# Reviewing a nanobody against TusB

The binder covers a mixed surface of helices, strands and loops on the sulfurtransferase complex subunit TusB from Methylococcales. Every structure and binding outcome here comes from computation rather than experiment.

Target sequence: MGVLHLVSRSPGESLALAQCLERAGASDAVLLLEGGVYAAIKDSVLAPKLAGSMQCVTIHALAPDLRARGIAAEEVIAGVVLIEYEGFVELSILHNPIISWS

Starting nanobody: QVQLQESGGGLVQPGGSLRLSCAASGDTSNIWIVGWYRQAPGHQRELVAVKYLLGYTYYTESVKGRFTISRDNARKMVYLQMNSLKPEDTAVYYCNARVFGGGGPGSSDGNYWGQGTQVTVSS

Computed backbone of the complex, before any changes:
Amino acid sequence: MGVLHLVSRSPGESLALAQCLERAGASDAVLLLEGGVYAAIKDSVLAPKLAGSMQCVTIHALAPDLRARGIAAEEVIAGVVLIEYEGFVELSILHNPIISWS
Amino acid sequence: QVQLQESGGGLVQPGGSLRLSCAASGDTSNIWIVGWYRQAPGHQRELVAVKYLLGYTYYTESVKGRFTISRDNARKMVYLQMNSLKPEDTAVYYCNARVFGGGGPGSSDGNYWGQGTQVTVSS
Repeated sequence: MGVLHLVSRSPGESLALAQCLERAGASDAVLLLEGGVYAAIKDSVLAPKLAGSMQCVTIHALAPDLRARGIAAEEVIAGVVLIEYEGFVELSILHNPIISWS
Repeated sequence: QVQLQESGGGLVQPGGSLRLSCAASGDTSNIWIVGWYRQAPGHQRELVAVKYLLGYTYYTESVKGRFTISRDNARKMVYLQMNSLKPEDTAVYYCNARVFGGGGPGSSDGNYWGQGTQVTVSS
């Protein structure tokens, strides 16, 4: 099974997302949640790296965390899958192990 | 390995409908996500819809409510029903499938694409 990578810190707070993207493979999923959702905004410093990585790994952002921070779906990088909690549950069932990056 | 072949594209008037099909062959037992992407001339390939193994679906905002992704595992088919088509839906549409047990970091092993099918919505 592939790995579910959880990234909860913004690029301004840590290197977590950058490190995660170096390790993630085609059968893995990356989920941005909590403060990590800021990385998914079109103007983020890691936007080019995320866009490039989407050819290899699926990138997700937790929609409740985007809404809690006032981020509209239109502000998110095209290709990032916006998931509700139901989608998070499915990712958790389909992947092993689950690794947090902070 | 997985091979993907799209069909069903064509020319349609605004407001019309098309159903795209994607036939999957090869080692299809480990597919965990299927999807449709599209690319208009001069633009980057963009996500249209994905469907996960257990049924969760996602649609990009511009197609939500108009497009429906579905999968027939017995026939090894993935479909995209496109209704209420608009000129801005004009693009080459690509089928995508991802499998468990793909290659390591940075590898495209386990991530498969079809050759694309042209959809043209002309006023």

Numbering is sequential along each chain, not an antibody scheme. Mutations are always in the binder, and each round starts from the template, the best design so far.

## Round 1

Leucine 54 goes to isoleucine, glycine 55 to phenylalanine, glycine 101 to lysine and aspartate 109 to arginine. The backbones at 54 and 55 hydrogen-bond to target Glu90, and Leu54 rests against target Glu90, Ile93 and Leu94. Gly101 and Asp109 graze target Ser27 and Ala26, respectively.

What these mutations do to predicted binding is weaken it sharply. No reliable pose emerges. Disruption around Glu90 is plausible, but no mutation is isolated.

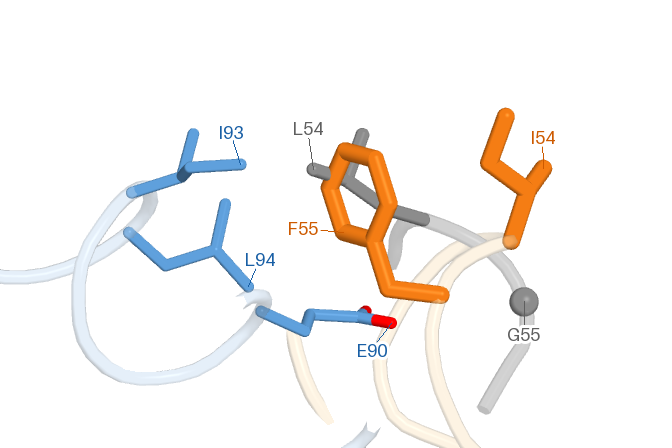
Leucine 54 to isoleucine and glycine 55 to phenylalanine on the template's pose, with old side chains gray, new ones orange, and target Glu90, Ile93 and Leu94 blue. These views use one predicted model apiece and draw its polar contacts as dashes; the discussion ignores those that don't recur across predictions.

## Round 2

Leucine 53 goes to serine and aspartate 109 to tryptophan. Leu53 contacts target Leu94 and bonds through its backbone to Glu90, while Asp109 brushes target Ala26.

This pair in the binder greatly weakens predicted binding, leaving its placement uncertain. Lost hydrophobic contact may contribute.

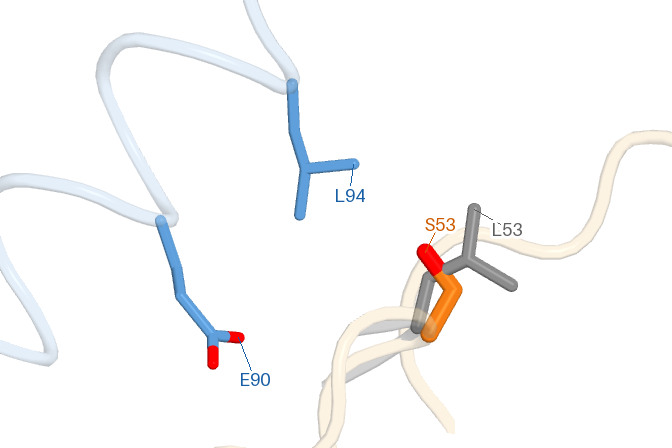
Leucine 53 to serine beside target Glu90 and Leu94.

## Round 3

Leucine 53 to serine and aspartate 109 to tryptophan return, alongside isoleucine 33 to leucine and glycine 104 to serine. Ile33 has no consistent contact, and Gly104 grazes target Gly25.

With these mutations, the predicted hold tightens, and this becomes the template. All four new residues touch the target only lightly. Binder Tyr52 gains contact with target Gly87, and Tyr56 with target Glu90, though Leu54 loses its backbone bond. Leu33, Ser104 or both evidently rescue the earlier pair, but the contacts do not show how.

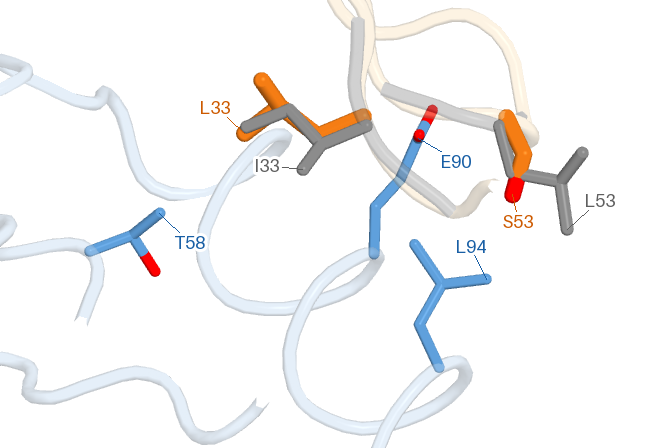
Leucine 53 to serine and isoleucine 33 to leucine, with target Thr58, Glu90 and Leu94.

## Round 4

Valine 50 goes to threonine, glycine 55 to arginine, phenylalanine 100 to arginine and glycine 103 to phenylalanine. Val50 meets target Val81, Gly55 bonds to target Glu90, and Phe100 covers target Gly2, Leu94 and His95. Gly103 has no steady partner.

This set is predicted to underperform the template badly, with no dependable pose. Polar groups at hydrophobic contacts, or bulk replacing glycine, could be responsible.

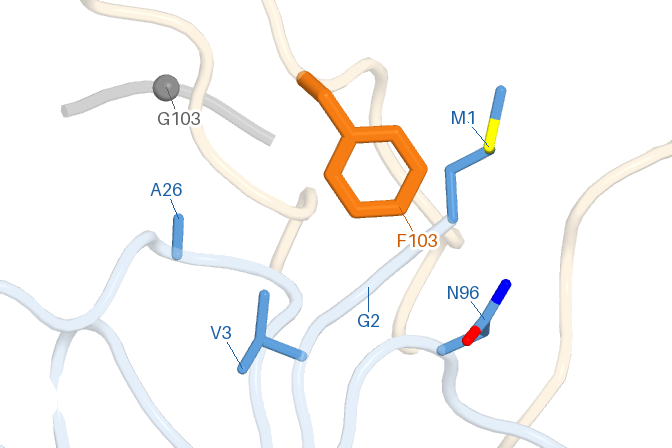
Glycine 103 to phenylalanine on the template's pose, near target Met1, Gly2, Val3, Ala26 and Asn96.

## Round 5

Leucine 54, which lies against target Glu90, Ile93 and Leu94, goes to histidine.

The prediction is a large regression from the template, and the pose is unresolved. A polar ring probably suits this largely aliphatic helix patch poorly.

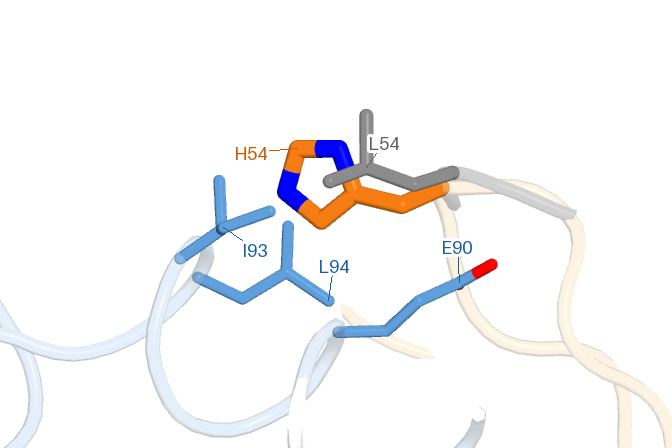
Leucine 54 to histidine on the template's pose, with target Glu90, Ile93 and Leu94.

## Round 6

Tyrosine 56 goes to aspartate and glycine 102 to glutamate. Tyr56 spans target Ile83, Glu86, Gly87 and Glu90, hydrogen-bonding to Glu90 and the Glu84 backbone. Gly102's backbone bonds to target Ser27.

Against the target, this variant is predicted to perform far worse than the template. It docks unconvincingly, perhaps because negative charge replaces a well-packed ring among glutamates, though Glu102 may contribute.

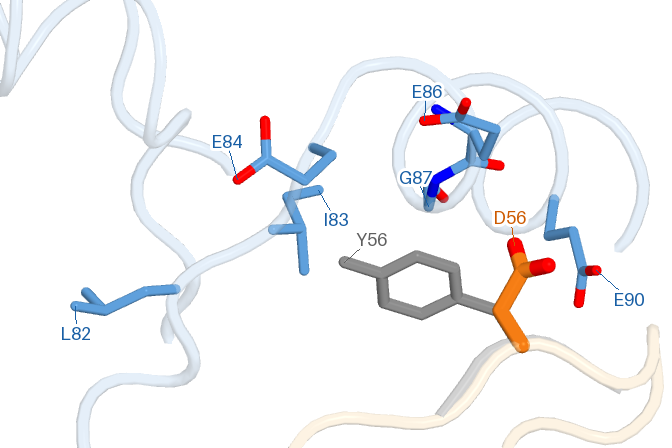
Tyrosine 56 to aspartate on the template's pose, near target Ile83, Glu84, Glu86 and Glu90.

## Round 7

Leucine 33 goes to serine and phenylalanine 100 to glycine. Leu33 skims target Thr58, and Phe100 contacts target Gly2, Leu94 and His95.

What the pair does to modelled binding is weaken it severely. No clear pose remains, possibly because both mutations remove hydrophobic surface.

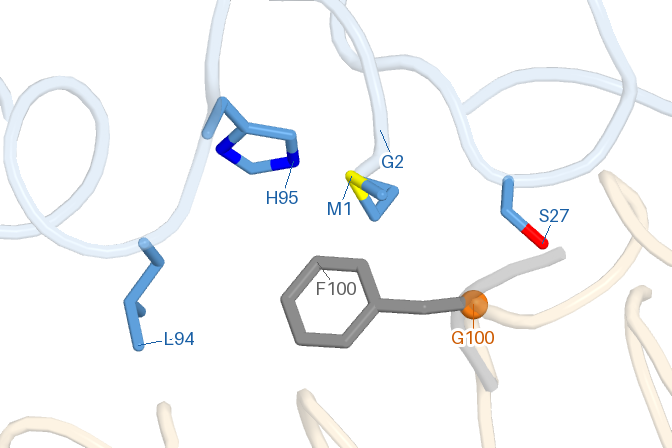
Phenylalanine 100 to glycine on the template's pose, near target Gly2, Leu94 and His95.

## Round 8

Tyrosine 52 and tryptophan 109 both go to leucine. Tyr52 hydrogen-bonds to target His60 and contacts Gly87, Glu90, Leu91 and Leu94. Trp109 grazes target Ala26.

These binder mutations greatly weaken predicted binding, and no trustworthy pose results. Leucine cannot reproduce tyrosine's hydrogen bond or flat face, a likely cause that is not tested alone.

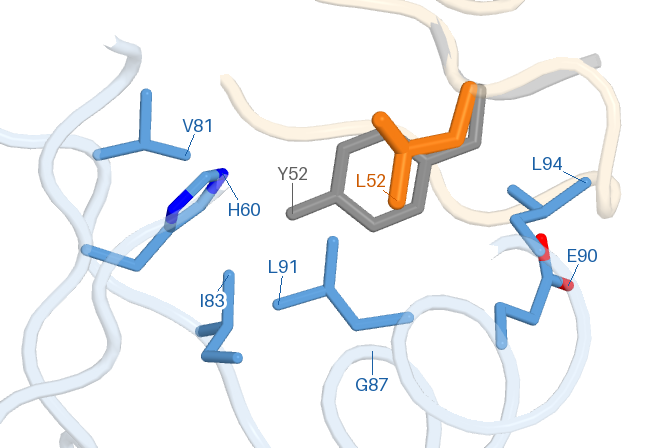
Tyrosine 52 to leucine on the template's pose, near target His60, Gly87, Glu90 and Leu91.

## Round 9

Serine 53 goes to arginine, phenylalanine 100 to leucine, serine 104 to glycine and serine 107 to lysine. Phe100 covers target Gly2, Leu94 and His95, while the serines lightly touch target Leu94, Ala26 and Cys56 between them.

With this set, the predicted hold loosens drastically. Without a settled pose, the loss cannot be assigned to any one mutation.

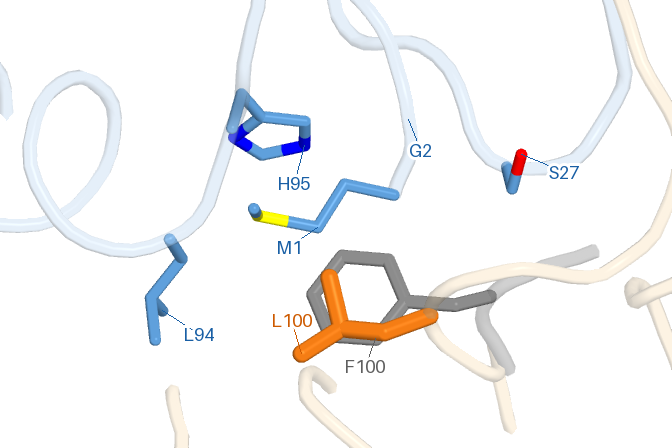
Phenylalanine 100 to leucine near target Gly2, Ser27, Leu94 and His95.

## Round 10

Phenylalanine 100 goes to serine, proline 105 to leucine, serine 107 to threonine and serine 108 to isoleucine. Phe100 sits as before, Pro105 meets target Arg23, and the serines skim target Ala26, Gln55 and Cys56.

The set is computed to fall far below the template and finds no reliable placement. Lost packing or a reshaped CDR3 loop might explain this.

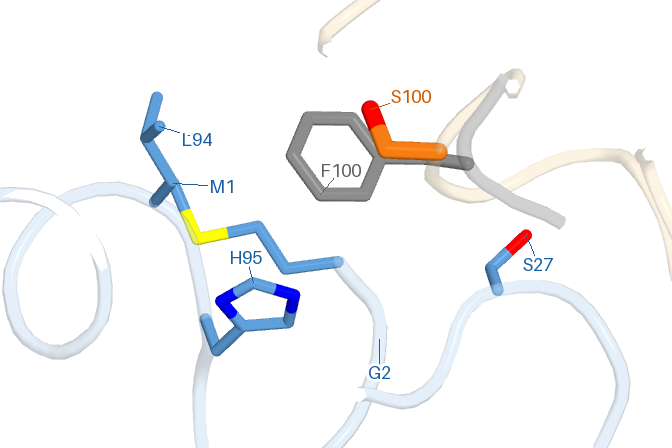
Phenylalanine 100 to serine near target Gly2, Leu94 and His95.

## Round 11

Leucine 33 goes to tryptophan and valine 99 to alanine. Leu33 just reaches target Thr58, and Val99's backbone bonds to target Ser27.

The pair is a predicted improvement and becomes the template. Trp33 lies across target Thr58, His60 and Val81. Ala99 keeps its bond to Ser27, while binder Gly102 loses its own. Despite the added packing, the gain could come from alanine.

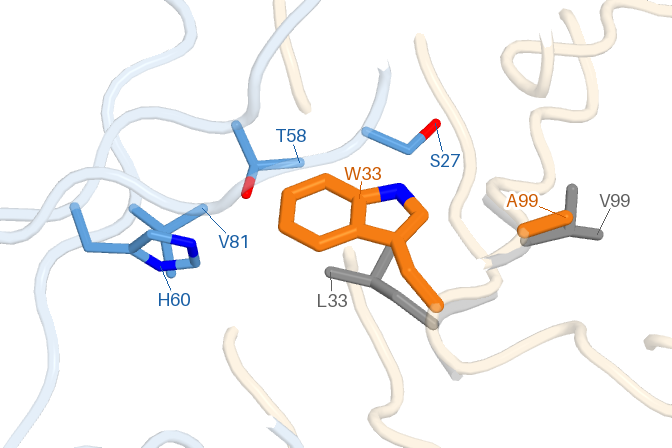
Leucine 33 to tryptophan and valine 99 to alanine, with target Ser27, Thr58, His60 and Val81.

## Round 12

Glycine 106, bonded backbone to backbone with target Ala24, goes to tyrosine.

Against the target, this variant is expected to perform far worse than the template. Tyr106 makes no lasting contact, and binder Trp32 loses target Leu91. The loop may need a conformation that glycine adopts more easily.

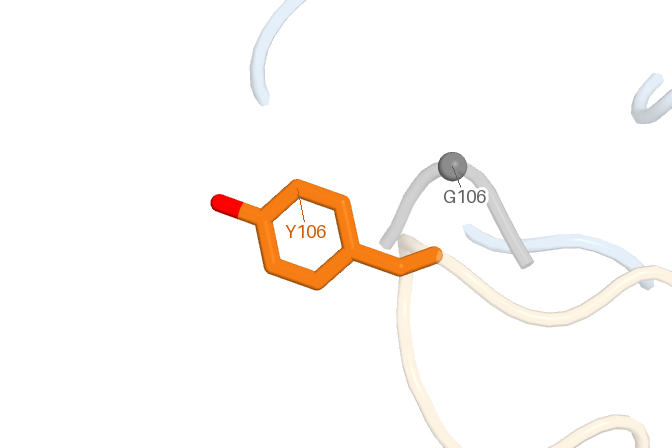
Glycine 106 to tyrosine, with the template laid onto the new pose and no target residue close enough to draw.

## Round 13

Tryptophan 33 and glycine 55 both go to methionine. Trp33 contacts target Thr58, His60 and Val81, and Gly55 bonds to target Glu90.

What this does to predicted binding is weaken it steeply, leaving no credible pose. A side chain at 55 may distort the CDR2 turn, but the two effects are entangled.

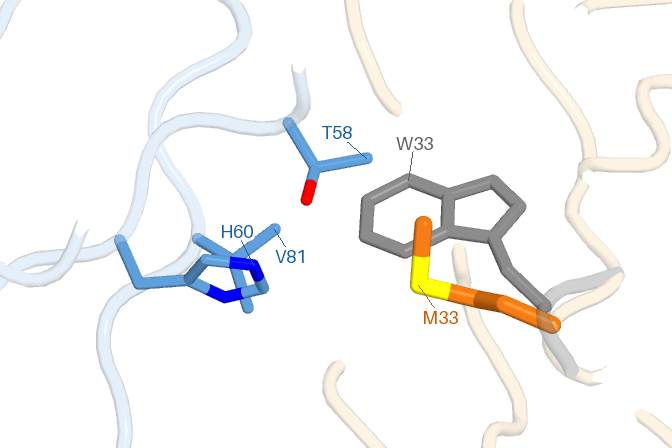
Tryptophan 33 to methionine on the template's pose, with target Thr58, His60 and Val81.

## Round 14

Leucine 54, still against target Glu90, Ile93 and Leu94, goes to tyrosine.

This binder mutation greatly weakens modelled binding, and the pose becomes uncertain. Together with histidine, it suggests that the patch prefers an aliphatic side chain to a ring.

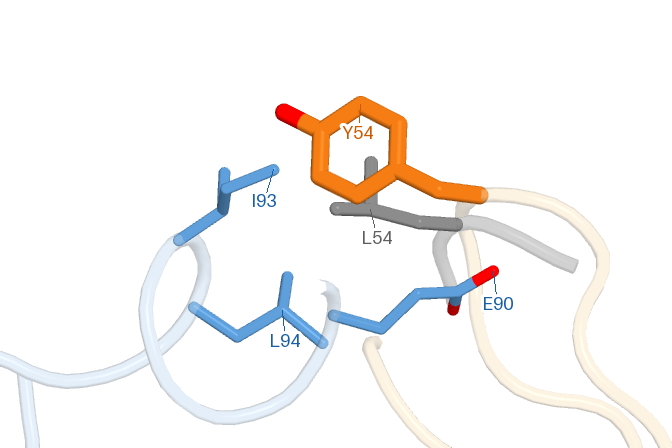
Leucine 54 to tyrosine beside target Glu90, Ile93 and Leu94.

## Round 15

Tyrosine 58 goes to methionine and phenylalanine 100 to leucine. Tyr58 rests on target Val81 and Leu82, and Phe100 on target Met1, Gly2, Leu94 and His95.

With both, the predicted hold tightens, giving a new template. Met58 retains Val81 and Leu100 retains His95. Binder Gly103 and Ser104 gain backbone bonds to target Ala26, and Trp109 to target Ser27. Better seating of CDR3 may outweigh the reduced packing, though neither mutation can take sole credit.

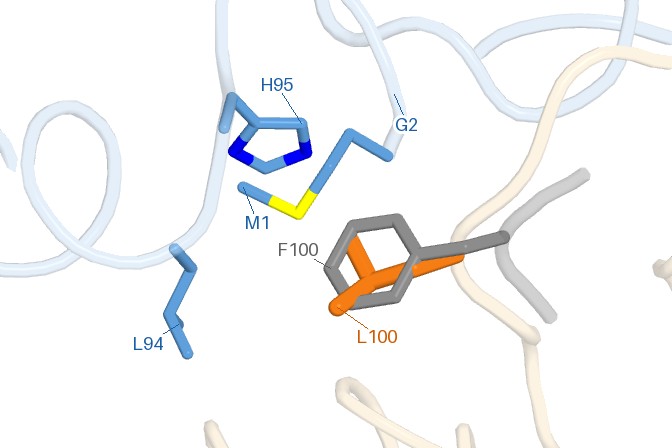
Phenylalanine 100 to leucine, with target Met1, Gly2, Leu94 and His95.

## Round 16

Tryptophan 33, spanning target Thr58, His60 and Val81, goes back to leucine.

The reversion is predicted to outperform the template and replaces it. Leu33 only brushes Thr58 and His60, but binder Trp32, Leu47 and Val50 gain contact with target Ala29, Gly79 and Val81, respectively. Less bulk probably lets these neighbours settle closer in this background.

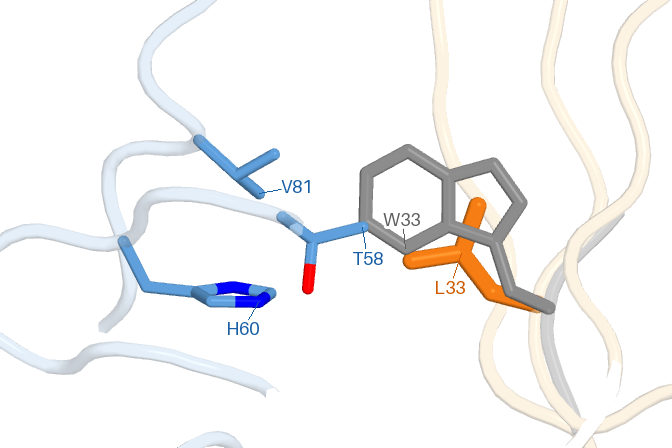
Tryptophan 33 to leucine beside target Thr58, His60 and Val81.

## Round 17

Serine 104, whose backbone bonds to that of target Ala26, goes to tyrosine.

The prediction is essentially no change from the template, which keeps serine. The bond persists, suggesting that the main chain matters more than the side chain here.

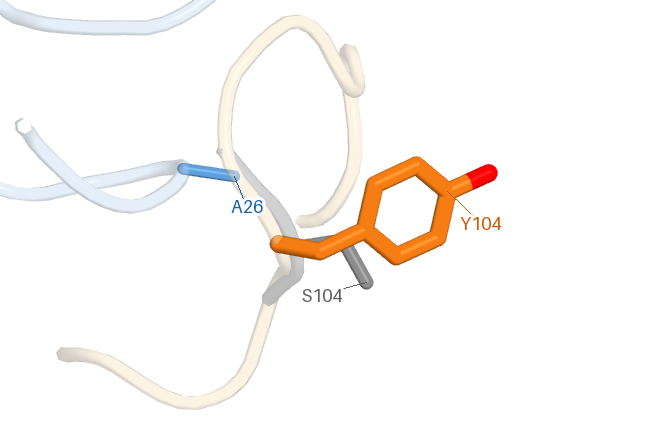
Serine 104 to tyrosine beside target Ala26.

## Round 18

Glycine 55 goes to asparagine and tryptophan 109 to isoleucine. Gly55 bonds to target Glu90, while Trp109 rests on target Ser27 and bonds to it through its backbone.

Against the target, this variant is predicted to perform far worse than the template. In a different pose, Asn55 has no steady contact, and Ile109 touches and pairs backbones with target Ile98. Either mutation could have unsettled the original arrangement.

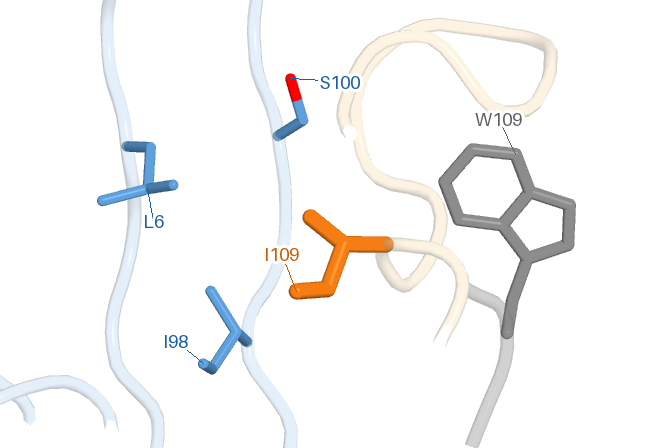
Tryptophan 109 to isoleucine, with the template laid onto the new pose near target Leu6, Ile98 and Ser100.

## What the predictions favor

The best design comes from round 16, with a confidently modelled interface and far better predicted binding than the start. It carries Leu33, Ser53, Met58, Ala99, Leu100, Ser104 and Trp109.

Final sequence: QVQLQESGGGLVQPGGSLRLSCAASGDTSNIWLVGWYRQAPGHQRELVAVKYSLGYTMYTESVKGRFTISRDNARKMVYLQMNSLKPEDTAVYYCNARALGGGSPGSSWGNYWGQGTQVTVSS

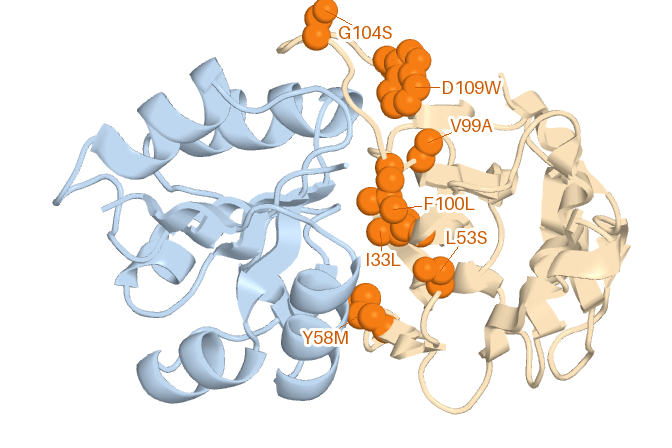
The final complex, with target pale blue, binder pale orange and side chains that differ from the start as orange spheres.

The predictions favor preserving CDR2 against the target's Glu90 helix: tyrosines at binder positions 52 and 56 for packing and hydrogen bonds, leucine at 54 and glycine at 55. Hydrophobic Leu47, Val50 and Met58 cover target Val81, and Trp32 meets target Thr58 and His95. Leucine suffices at 33 and 100, while CDR3 engages target Ala26 and Ser27 mainly through its backbone.

Single mutations argue against rings at 54 and tyrosine in place of Gly106. Combined mutations argue, less directly, against replacing Gly55 or Tyr52, an acid at 56, and polar or tiny residues at 100.